Target, a MobV family relaxase from Enterobacteriaceae (possibly a single domain): MYAICRVGKIKSQSQLSQAQSHNLRQRETFNADPLKTSNNEILYGSPFVRDDVNKRLEESGVKIRKDSVLCAEMILTASPEFFNTDNSFKEWKNENLNFLKNKYGENLINVIIHNDEKTPHLHAIITPIISDKNNNRLSMKEFYQ

Starting antibody Fv, numbered sequentially along each chain: VH: DVQLQESGPSLVKPSQTLSLTCSVTGDSITSALDSWIRKFPGNRLEYMGYVMNGDYEFYNPSLKSRISITRDTSKNQYYLDLNSVTTEDTATYYCANSINVYWGQGTLVTVSA VL: DIVLTQSPATLSVTPGNSVSLSCRASQSIDDLLHWYQQKSHESPRLLIKAASELESGIPSRFSGSGSGTDFTLSINSVETEDFGMYFCQQHLYTNLTFGGGTKLEIK

This is the structural model for those sequences.
């Protein structure tokens, strides 16, 4: 139950490190409200996003090329009027977490909720690994077919 | 205002289990990375491990399978169990409930016959 | 595991002078390094996060720099309350290893 979904690409180890720092350590960003950072919460995965992504990539045996997308960053939110009670926020959070788990399985690496912006945002890190029996490949294009 | 306080024995005999408690006030342990860190004589710090929501955990390989970190959310406490201690486990033990922001006061534990 | 090597092990300084403390990582940790101060009988205190970000409430005479494997903590015009142990810690990899520490003492 969400109204807005955005998907970005993470193509480098440096971008993974930046995502880890931004999501977990409250590194200063231009659009984050530092007074609201205490409401951020990891809903799934560990704080060590870069290790977790690299472990998934290594265990899956995929080939990584210079132009590969290592993972997708999915951002889920809703309009401000949707969050008019604590119950609607908790229900939205739980329903979207369950949706992500069911849809992405082992490719879901991390989910963090950010409450330090005007509206709550779920940030999900997803490896675009296509599994075909014993043959795994990394493909953002096929993953979102 | 977040505060952490370690409690438990200050003296443990070799081969026994060292058990410590971290009591947390001012924030919930369910929103944090519930960690234990120790400082040896000679000022060497060692990150021992953490637990967090979703059954995610990490234990330092140097502690092998001797370490366990558990939580009681109803008491807002988390715990360290370190099995089969030796005199080399003598250290000041700290709890920390988020990455590097809040530390307890520390408690010295001596392992001696 | 990431090994962090701090140097020097002990640094003697007269108050008012400036110092630099070194932390070197065994492999790249990007800029994910924290610096802590620990005075006698106290818990460690976070000074700098992410190599260069000064923590709220820390005096501006403290600064940090570096990325990759080489990092520096600088104290401009050391004051008497600055003496104690200084530790670096890496935050990129799950085993959050610490450096061996530098003792800052009065000359």

All structures and binding effects described here were computed, not measured.

## Trial 1

Heavy-chain leucine 33 went to methionine and light-chain aspartate 30 to asparagine. In summary, this was a predicted setback relative to the parent, the best design so far. Position 33 traded target Pro47 for Phe48, while neutral Asn30 gave up a salt bridge to target Arg50 and a hydrogen bond to Ser17. Either change could have been responsible.

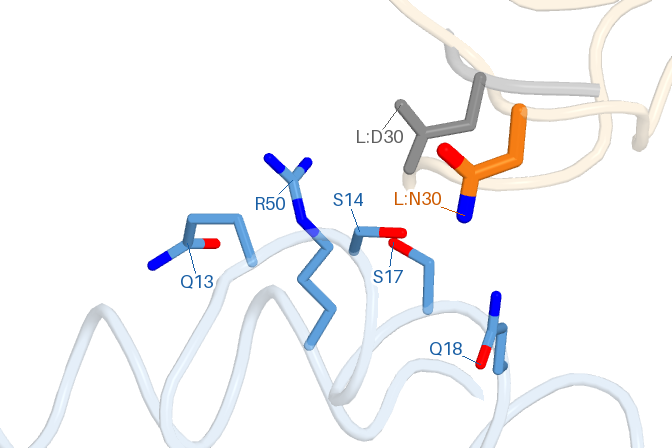
Light-chain aspartate 30 to asparagine near target Ser17 and Arg50, with the old side chain gray, the new one orange and the target blue. In every panel, a dashed line is a polar contact in that particular model; the text goes by what most predictions agree on, which may be fewer bonds.

## Trial 2

Heavy-chain methionine 52 became arginine and light-chain histidine 91 became phenylalanine. Against the parent, this variant won on predicted affinity. Methionine had rested against target Ile42, Ser46 and Pro47; arginine, a good hydrogen-bond donor, still touched Ile42 and bonded to the backbone of Ile42 and Gly45. Phe91 kept the backbone hydrogen bond to target Gln20 and added contact with Gln26. Both changes were carried forward.

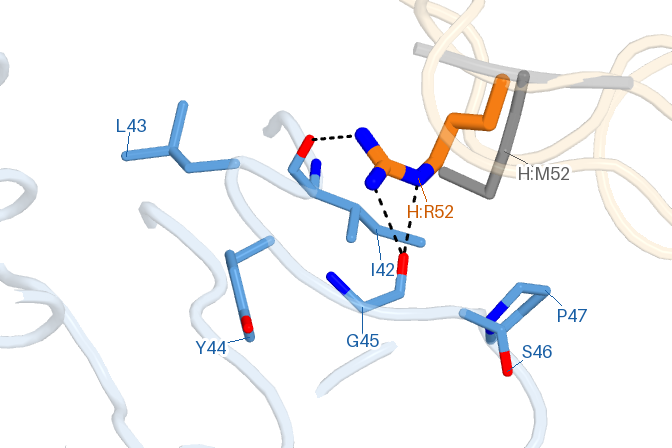
Heavy-chain methionine 52 to arginine beside target Ile42 through Pro47.

## Trial 3

With heavy-chain threonine 30 changed to asparagine and arginine 52 to histidine, the binder roughly matched the parent in predicted affinity. Position 30 only grazed target Glu41 either way. His52 lost the bond to target Gly45 but kept the one to Ile42, suggesting that Ile42 mattered more. The parent stayed.

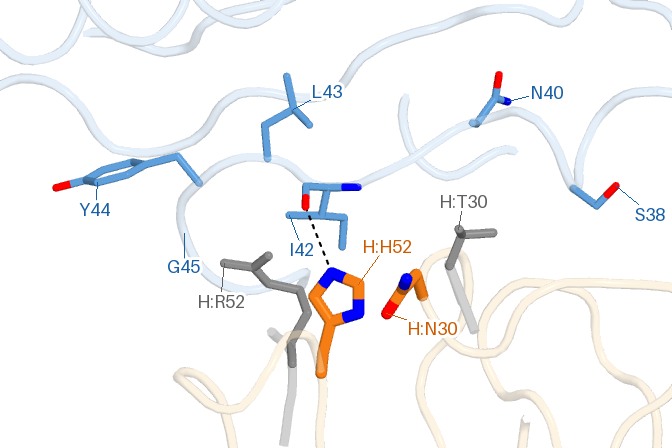
Heavy-chain arginine 52 to histidine and threonine 30 to asparagine near target Ser38, Ile42 and Gly45.

## Trial 4

Heavy-chain isoleucine 99 to leucine with light-chain tyrosine 93 to phenylalanine was neutral in the prediction. Leu99, similarly hydrophobic, kept target Gln26 and Pro47 and added Leu24. Position 93 remained at the fringe of the interface without its hydroxyl. Neither change was kept.

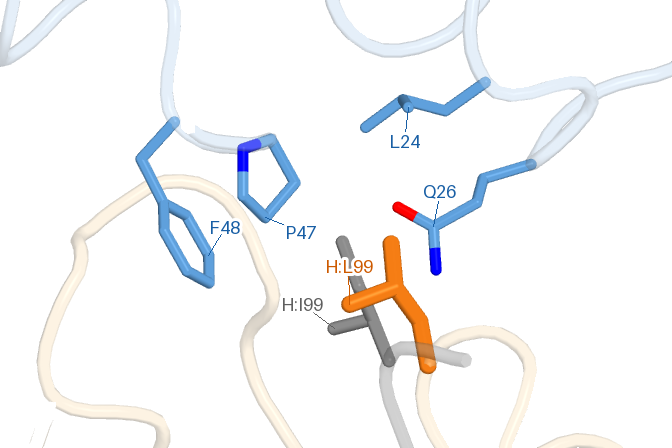
Heavy-chain isoleucine 99 to leucine among target Leu24, Gln26 and Pro47.

## Trial 5

Heavy-chain alanine 32 became methionine and light-chain tyrosine 93 became lysine. The variant lost heavily to the parent on predicted affinity. Position 32 made no lasting target contact, and Lys93 actually gained a salt bridge to target Asp51. Heavy-chain Tyr50 slipped off target Pro47, but the contacts did not explain so large a drop.

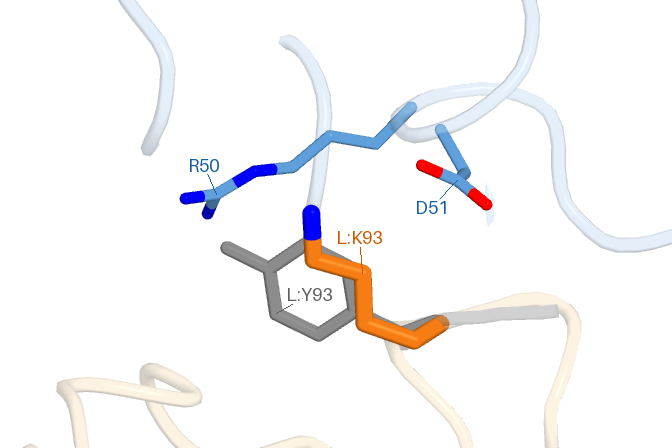
Light-chain tyrosine 93 to lysine near target Arg50 and Asp51.

## Trial 6

With heavy-chain leucine 33 changed to aspartate and light-chain leucine 92 to asparagine, the binder was predicted to underperform the parent. Asp33 left target Pro47 for a salt bridge with Arg27, and Asn92 replaced packing against target Arg50 with hydrogen bonds to it and Gln20. The pose shifted, pulling heavy-chain Tyr50 off target Pro47 and Phe48. The polar gains apparently did not repay the lost packing.

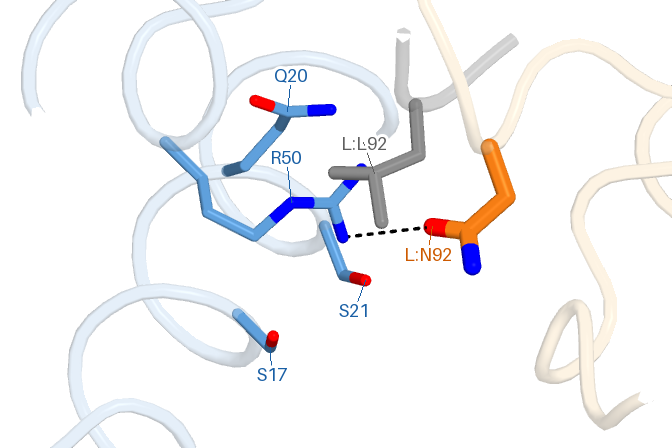
Light-chain leucine 92 to asparagine near target Gln20 and Arg50.

## Trial 7

Light-chain leucine 32 to alanine with lysine 49 to leucine was a large predicted setback. Leu32 had lain against target Ser17, while Lys49, in the framework, had only brushed Gln26. The variant could not be placed reliably on the target, so its contacts were unknown.

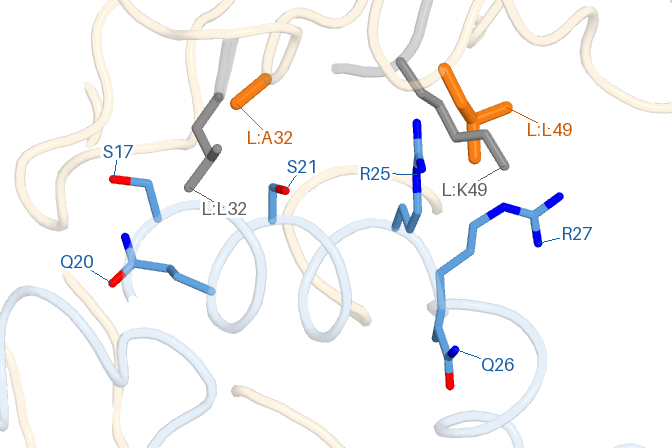
Light-chain leucine 32 to alanine and lysine 49 to leucine, with target Ser17, Ser21 and Gln26.

## Trial 8

Light-chain serine 28 became tyrosine and aspartate 31 became glutamate. Against the parent, predicted affinity fell sharply. Tyr28 found no steady partner, and the longer acid at 31 paired with target Arg25 instead of Arg27. In the shifted pose, heavy-chain Tyr50 and Ile99 both left target Pro47, a plausible cost.

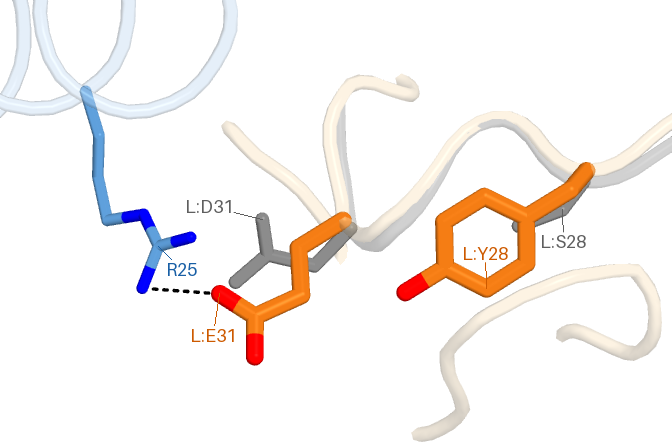
Light-chain aspartate 31 to glutamate and serine 28 to tyrosine, with target Arg25 and the old binder laid onto the new pose.

## Trial 9

With heavy-chain aspartate 27 and asparagine 53 each changed to tyrosine, the binder was predicted to perform about like the parent. Position 27 touched target Ser38 either way, and position 53 lost its faint contact with Glu41 and Ile42. The rings found no new partners and were not kept.

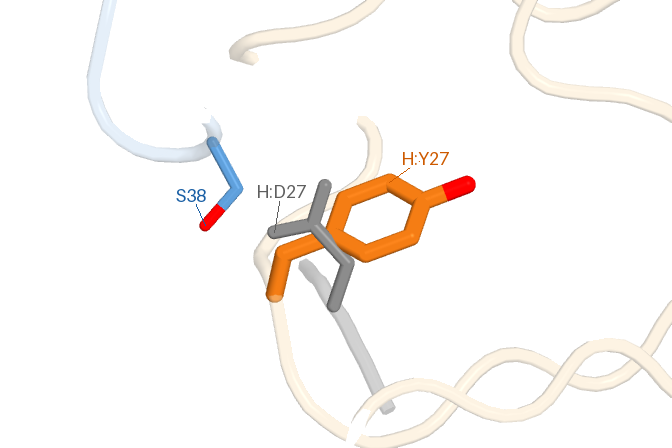
Heavy-chain aspartate 27 to tyrosine beside target Ser38.

## Trial 10

Heavy-chain tyrosine 56 to isoleucine with light-chain threonine 94 to serine was a predicted setback. Ile56 touched target Gly45 and Ser46 but lost Tyr44 and the hydrogen bond to the Gly45 backbone. Ser94 stayed against target Phe48 but lost its hydrogen bonds to Asp51, despite retaining a hydroxyl. Either loss could have mattered.

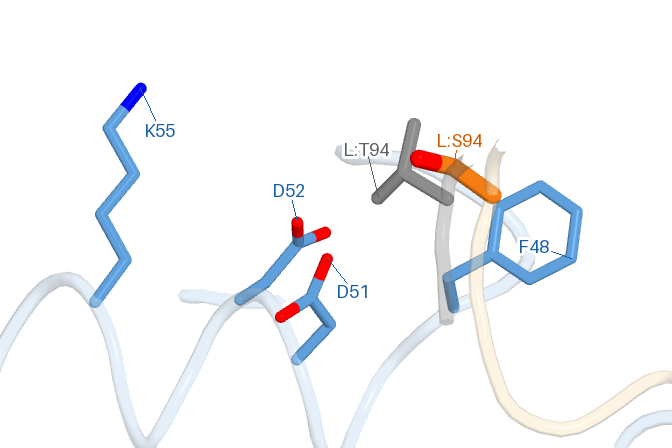
Light-chain threonine 94 to serine near target Phe48 and Asp51.

## Trial 11

Light-chain alanine 50 became histidine and tyrosine 93 became isoleucine. This variant lost to the parent on predicted affinity. The larger His50 met target Ser21 and Arg25 instead of Arg27, and Ile93 leaned on Asp51. The pose moved, perhaps to accommodate them, and heavy-chain Arg52 and Tyr50 lost target Gly45 and Pro47, respectively.

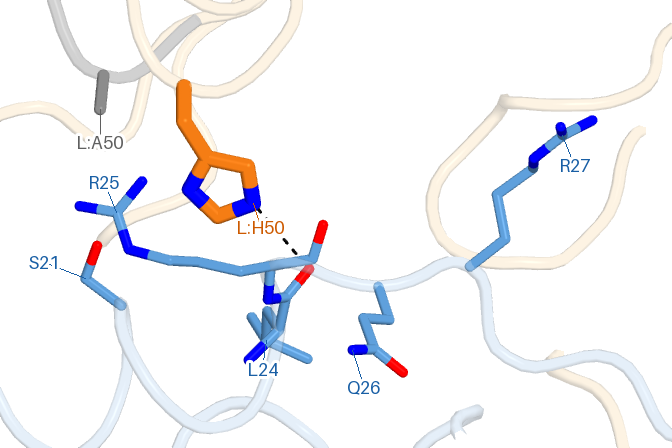
Light-chain alanine 50 to histidine near target Ser21, Arg25 and Arg27.

## Trial 12

With heavy-chain arginine 52 changed to glutamine and light-chain aspartate 30 to serine, the binder was predicted to fall far short of the parent. Both changes removed charged residues that had hydrogen-bonded to the target, at Ile42 and Gly45 and at Ser17. No trustworthy pose emerged to show what replaced those bonds.

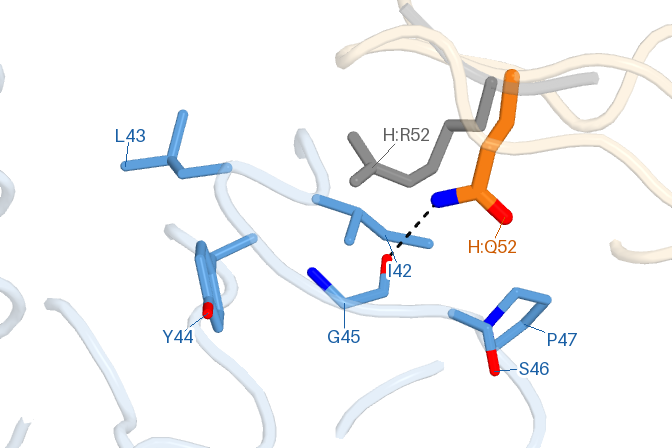
Heavy-chain arginine 52 to glutamine, with target Ile42 through Pro47.

## Trial 13

Heavy-chain alanine 32 to serine with light-chain aspartate 30 to valine was a predicted improvement. Position 32 still had no steady target contact. Val30 stayed against target Ser17 but gave up the hydrogen bond and the Arg50 salt bridge, so neither was indispensable. The binder resettled: heavy-chain Leu33 reached target Phe48, heavy-chain Ile99 reached Leu24, and light-chain Asp31 bonded to Ser21. This new fit may have supplied the gain. Both changes were carried forward.

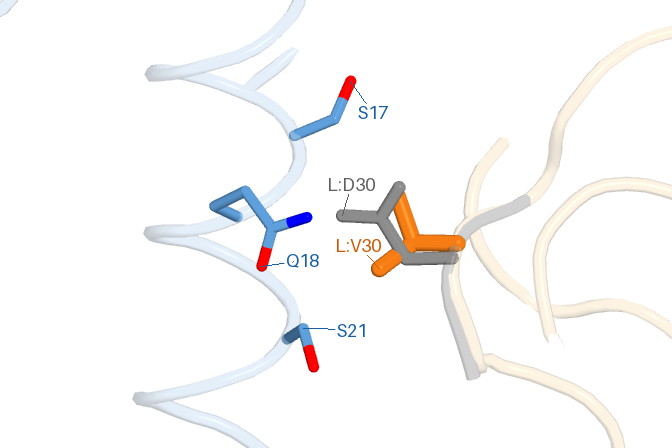
Light-chain aspartate 30 to valine near target Ser17 and Ser21, with the old binder laid onto the new pose.

## Trial 14

Heavy-chain tyrosine 50 became phenylalanine and light-chain leucine 92 became alanine. Against the new parent, the variant lost on predicted affinity. Phe50 still met target Phe48. Ala92 made backbone hydrogen bonds but lost leucine's packing against target Ser17, Gln20 and Arg50, the likelier cost. The pose shifted, undoing the gains at Phe48, Leu24 and Ser21 from trial 13.

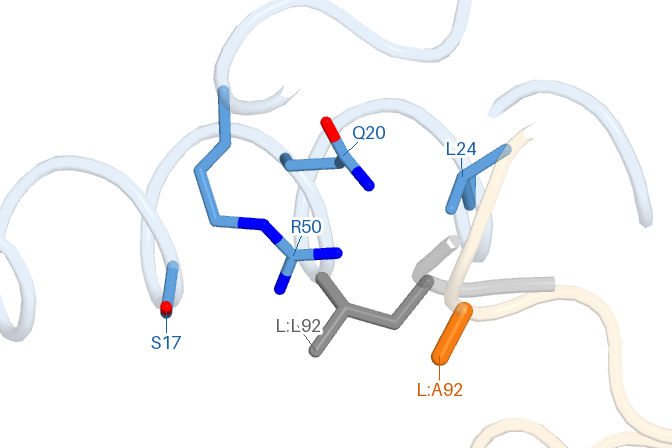
Light-chain leucine 92 to alanine among target Ser17, Gln20 and Arg50.

## Trial 15

With light-chain leucine 32 changed to valine and tyrosine 93 to lysine, the binder was predicted to underperform the parent badly. The shorter Val32 kept target Ser21 but lost Gln20, and position 93 moved from Arg50 to Asp51. The shifted pose brought light-chain Lys49 near target Arg27, a potentially repulsive pairing. Shortening Leu32 and introducing Lys93 had each accompanied a large drop before, so both were suspect.

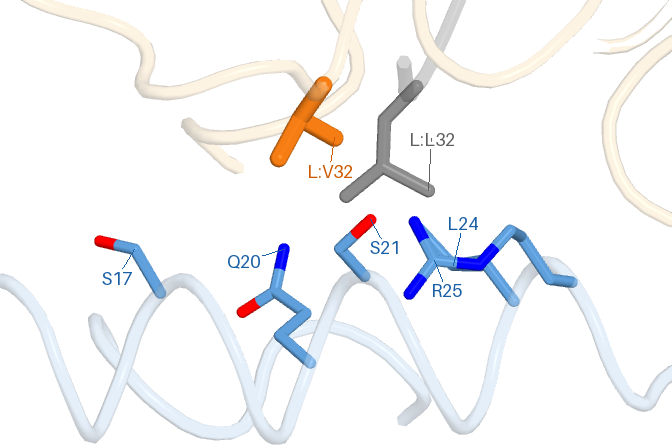
Light-chain leucine 32 to valine near target Gln20 and Ser21.

## Trial 16

Heavy-chain tyrosine 56 to tryptophan with light-chain tyrosine 93 to serine was a predicted improvement. Trp56 lost the hydrogen bond to target Gly45 but covered both Tyr44 and Gly45, where a broad ring plausibly suited the exposed backbone. Small Ser93 drew away from target Arg50. The pose shifted, and heavy-chain Asp27 gained a salt bridge to target Lys36. Both changes were carried forward, though their shares could not be separated.

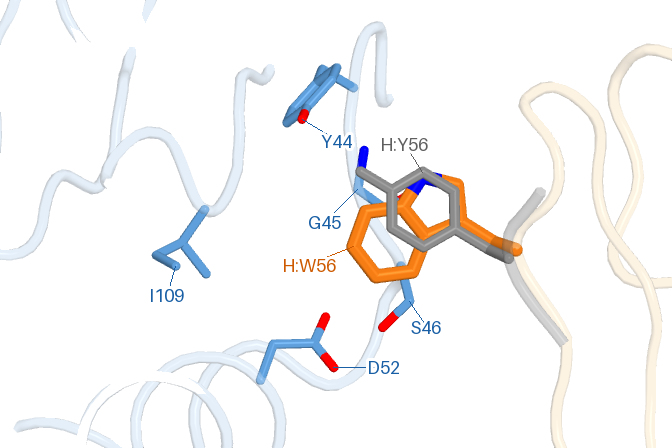
Heavy-chain tyrosine 56 to tryptophan beside target Tyr44 and Gly45.

## Trial 17

Heavy-chain tryptophan 56 became glycine and light-chain valine 30 returned to aspartate. Against the parent, the variant lost heavily on predicted affinity. Glycine, having no side chain, gave up target Tyr44 and Gly45. Asp30 regained its hydrogen bond to target Ser17 but lost valine's contact with Ser21. The pose shifted, and the salt bridge to target Lys36 broke.

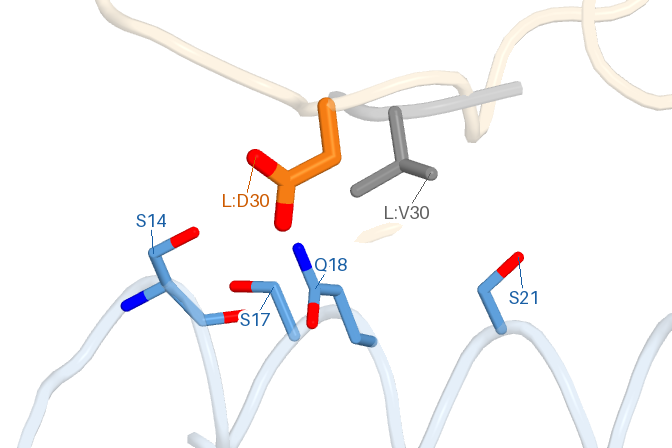
Light-chain valine 30 to aspartate near target Ser17 and Ser21.

## The final design

The best design came from trial 16 and was predicted to bind far better than the start, with a confidently modelled interface. It carried heavy-chain Ser32, Arg52 and Trp56 and light-chain Val30, Phe91 and Ser93.

Final sequence: VH: DVQLQESGPSLVKPSQTLSLTCSVTGDSITSSLDSWIRKFPGNRLEYMGYVRNGDWEFYNPSLKSRISITRDTSKNQYYLDLNSVTTEDTATYYCANSINVYWGQGTLVTVSA VL: DIVLTQSPATLSVTPGNSVSLSCRASQSIVDLLHWYQQKSHESPRLLIKAASELESGIPSRFSGSGSGTDFTLSINSVETEDFGMYFCQQFLSTNLTFGGGTKLEIK

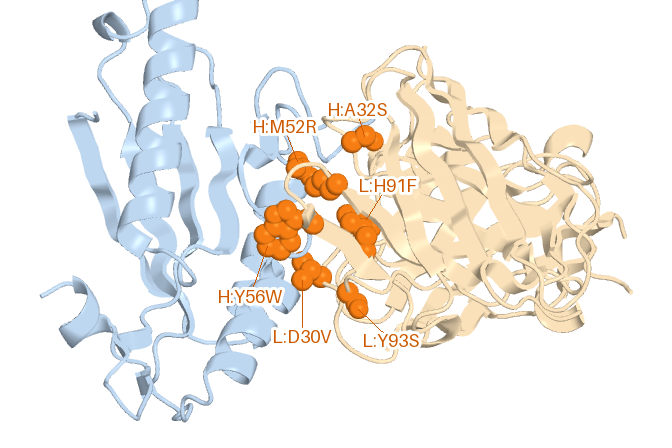
The final complex, with the target pale blue, the binder pale orange and side chains that differ from the start as orange spheres.

## What this target wants

Because changes came in pairs, each preference is an inference. On the heavy chain, the predictions favored a large aromatic at 56 over target Tyr44 and Gly45, and arginine or histidine at 52 bonding to the Ile42 backbone. They also favored hydrophobic cover of target Pro47 and Phe48 by Leu33, Tyr50 and isoleucine or leucine at 99. In the final model, heavy-chain Asp27, Ser31 and Ser98 added polar contacts with target Lys36 and Asp33.

On the light chain, the predictions favored nonpolar Val30, Leu32, Phe91 and Leu92 along the target's Ser17 to Leu24 stretch, with Asp31 meeting Ser21 and Arg25. Thr94 and Leu96 flanked target Phe48, and Thr94 also bonded to Asp51.

The predictions disfavored shrinking heavy-chain 56 or light-chain 32 or 92, placing lysine at light-chain 93, and trading hydrophobic packing at heavy-chain 33 for a salt bridge.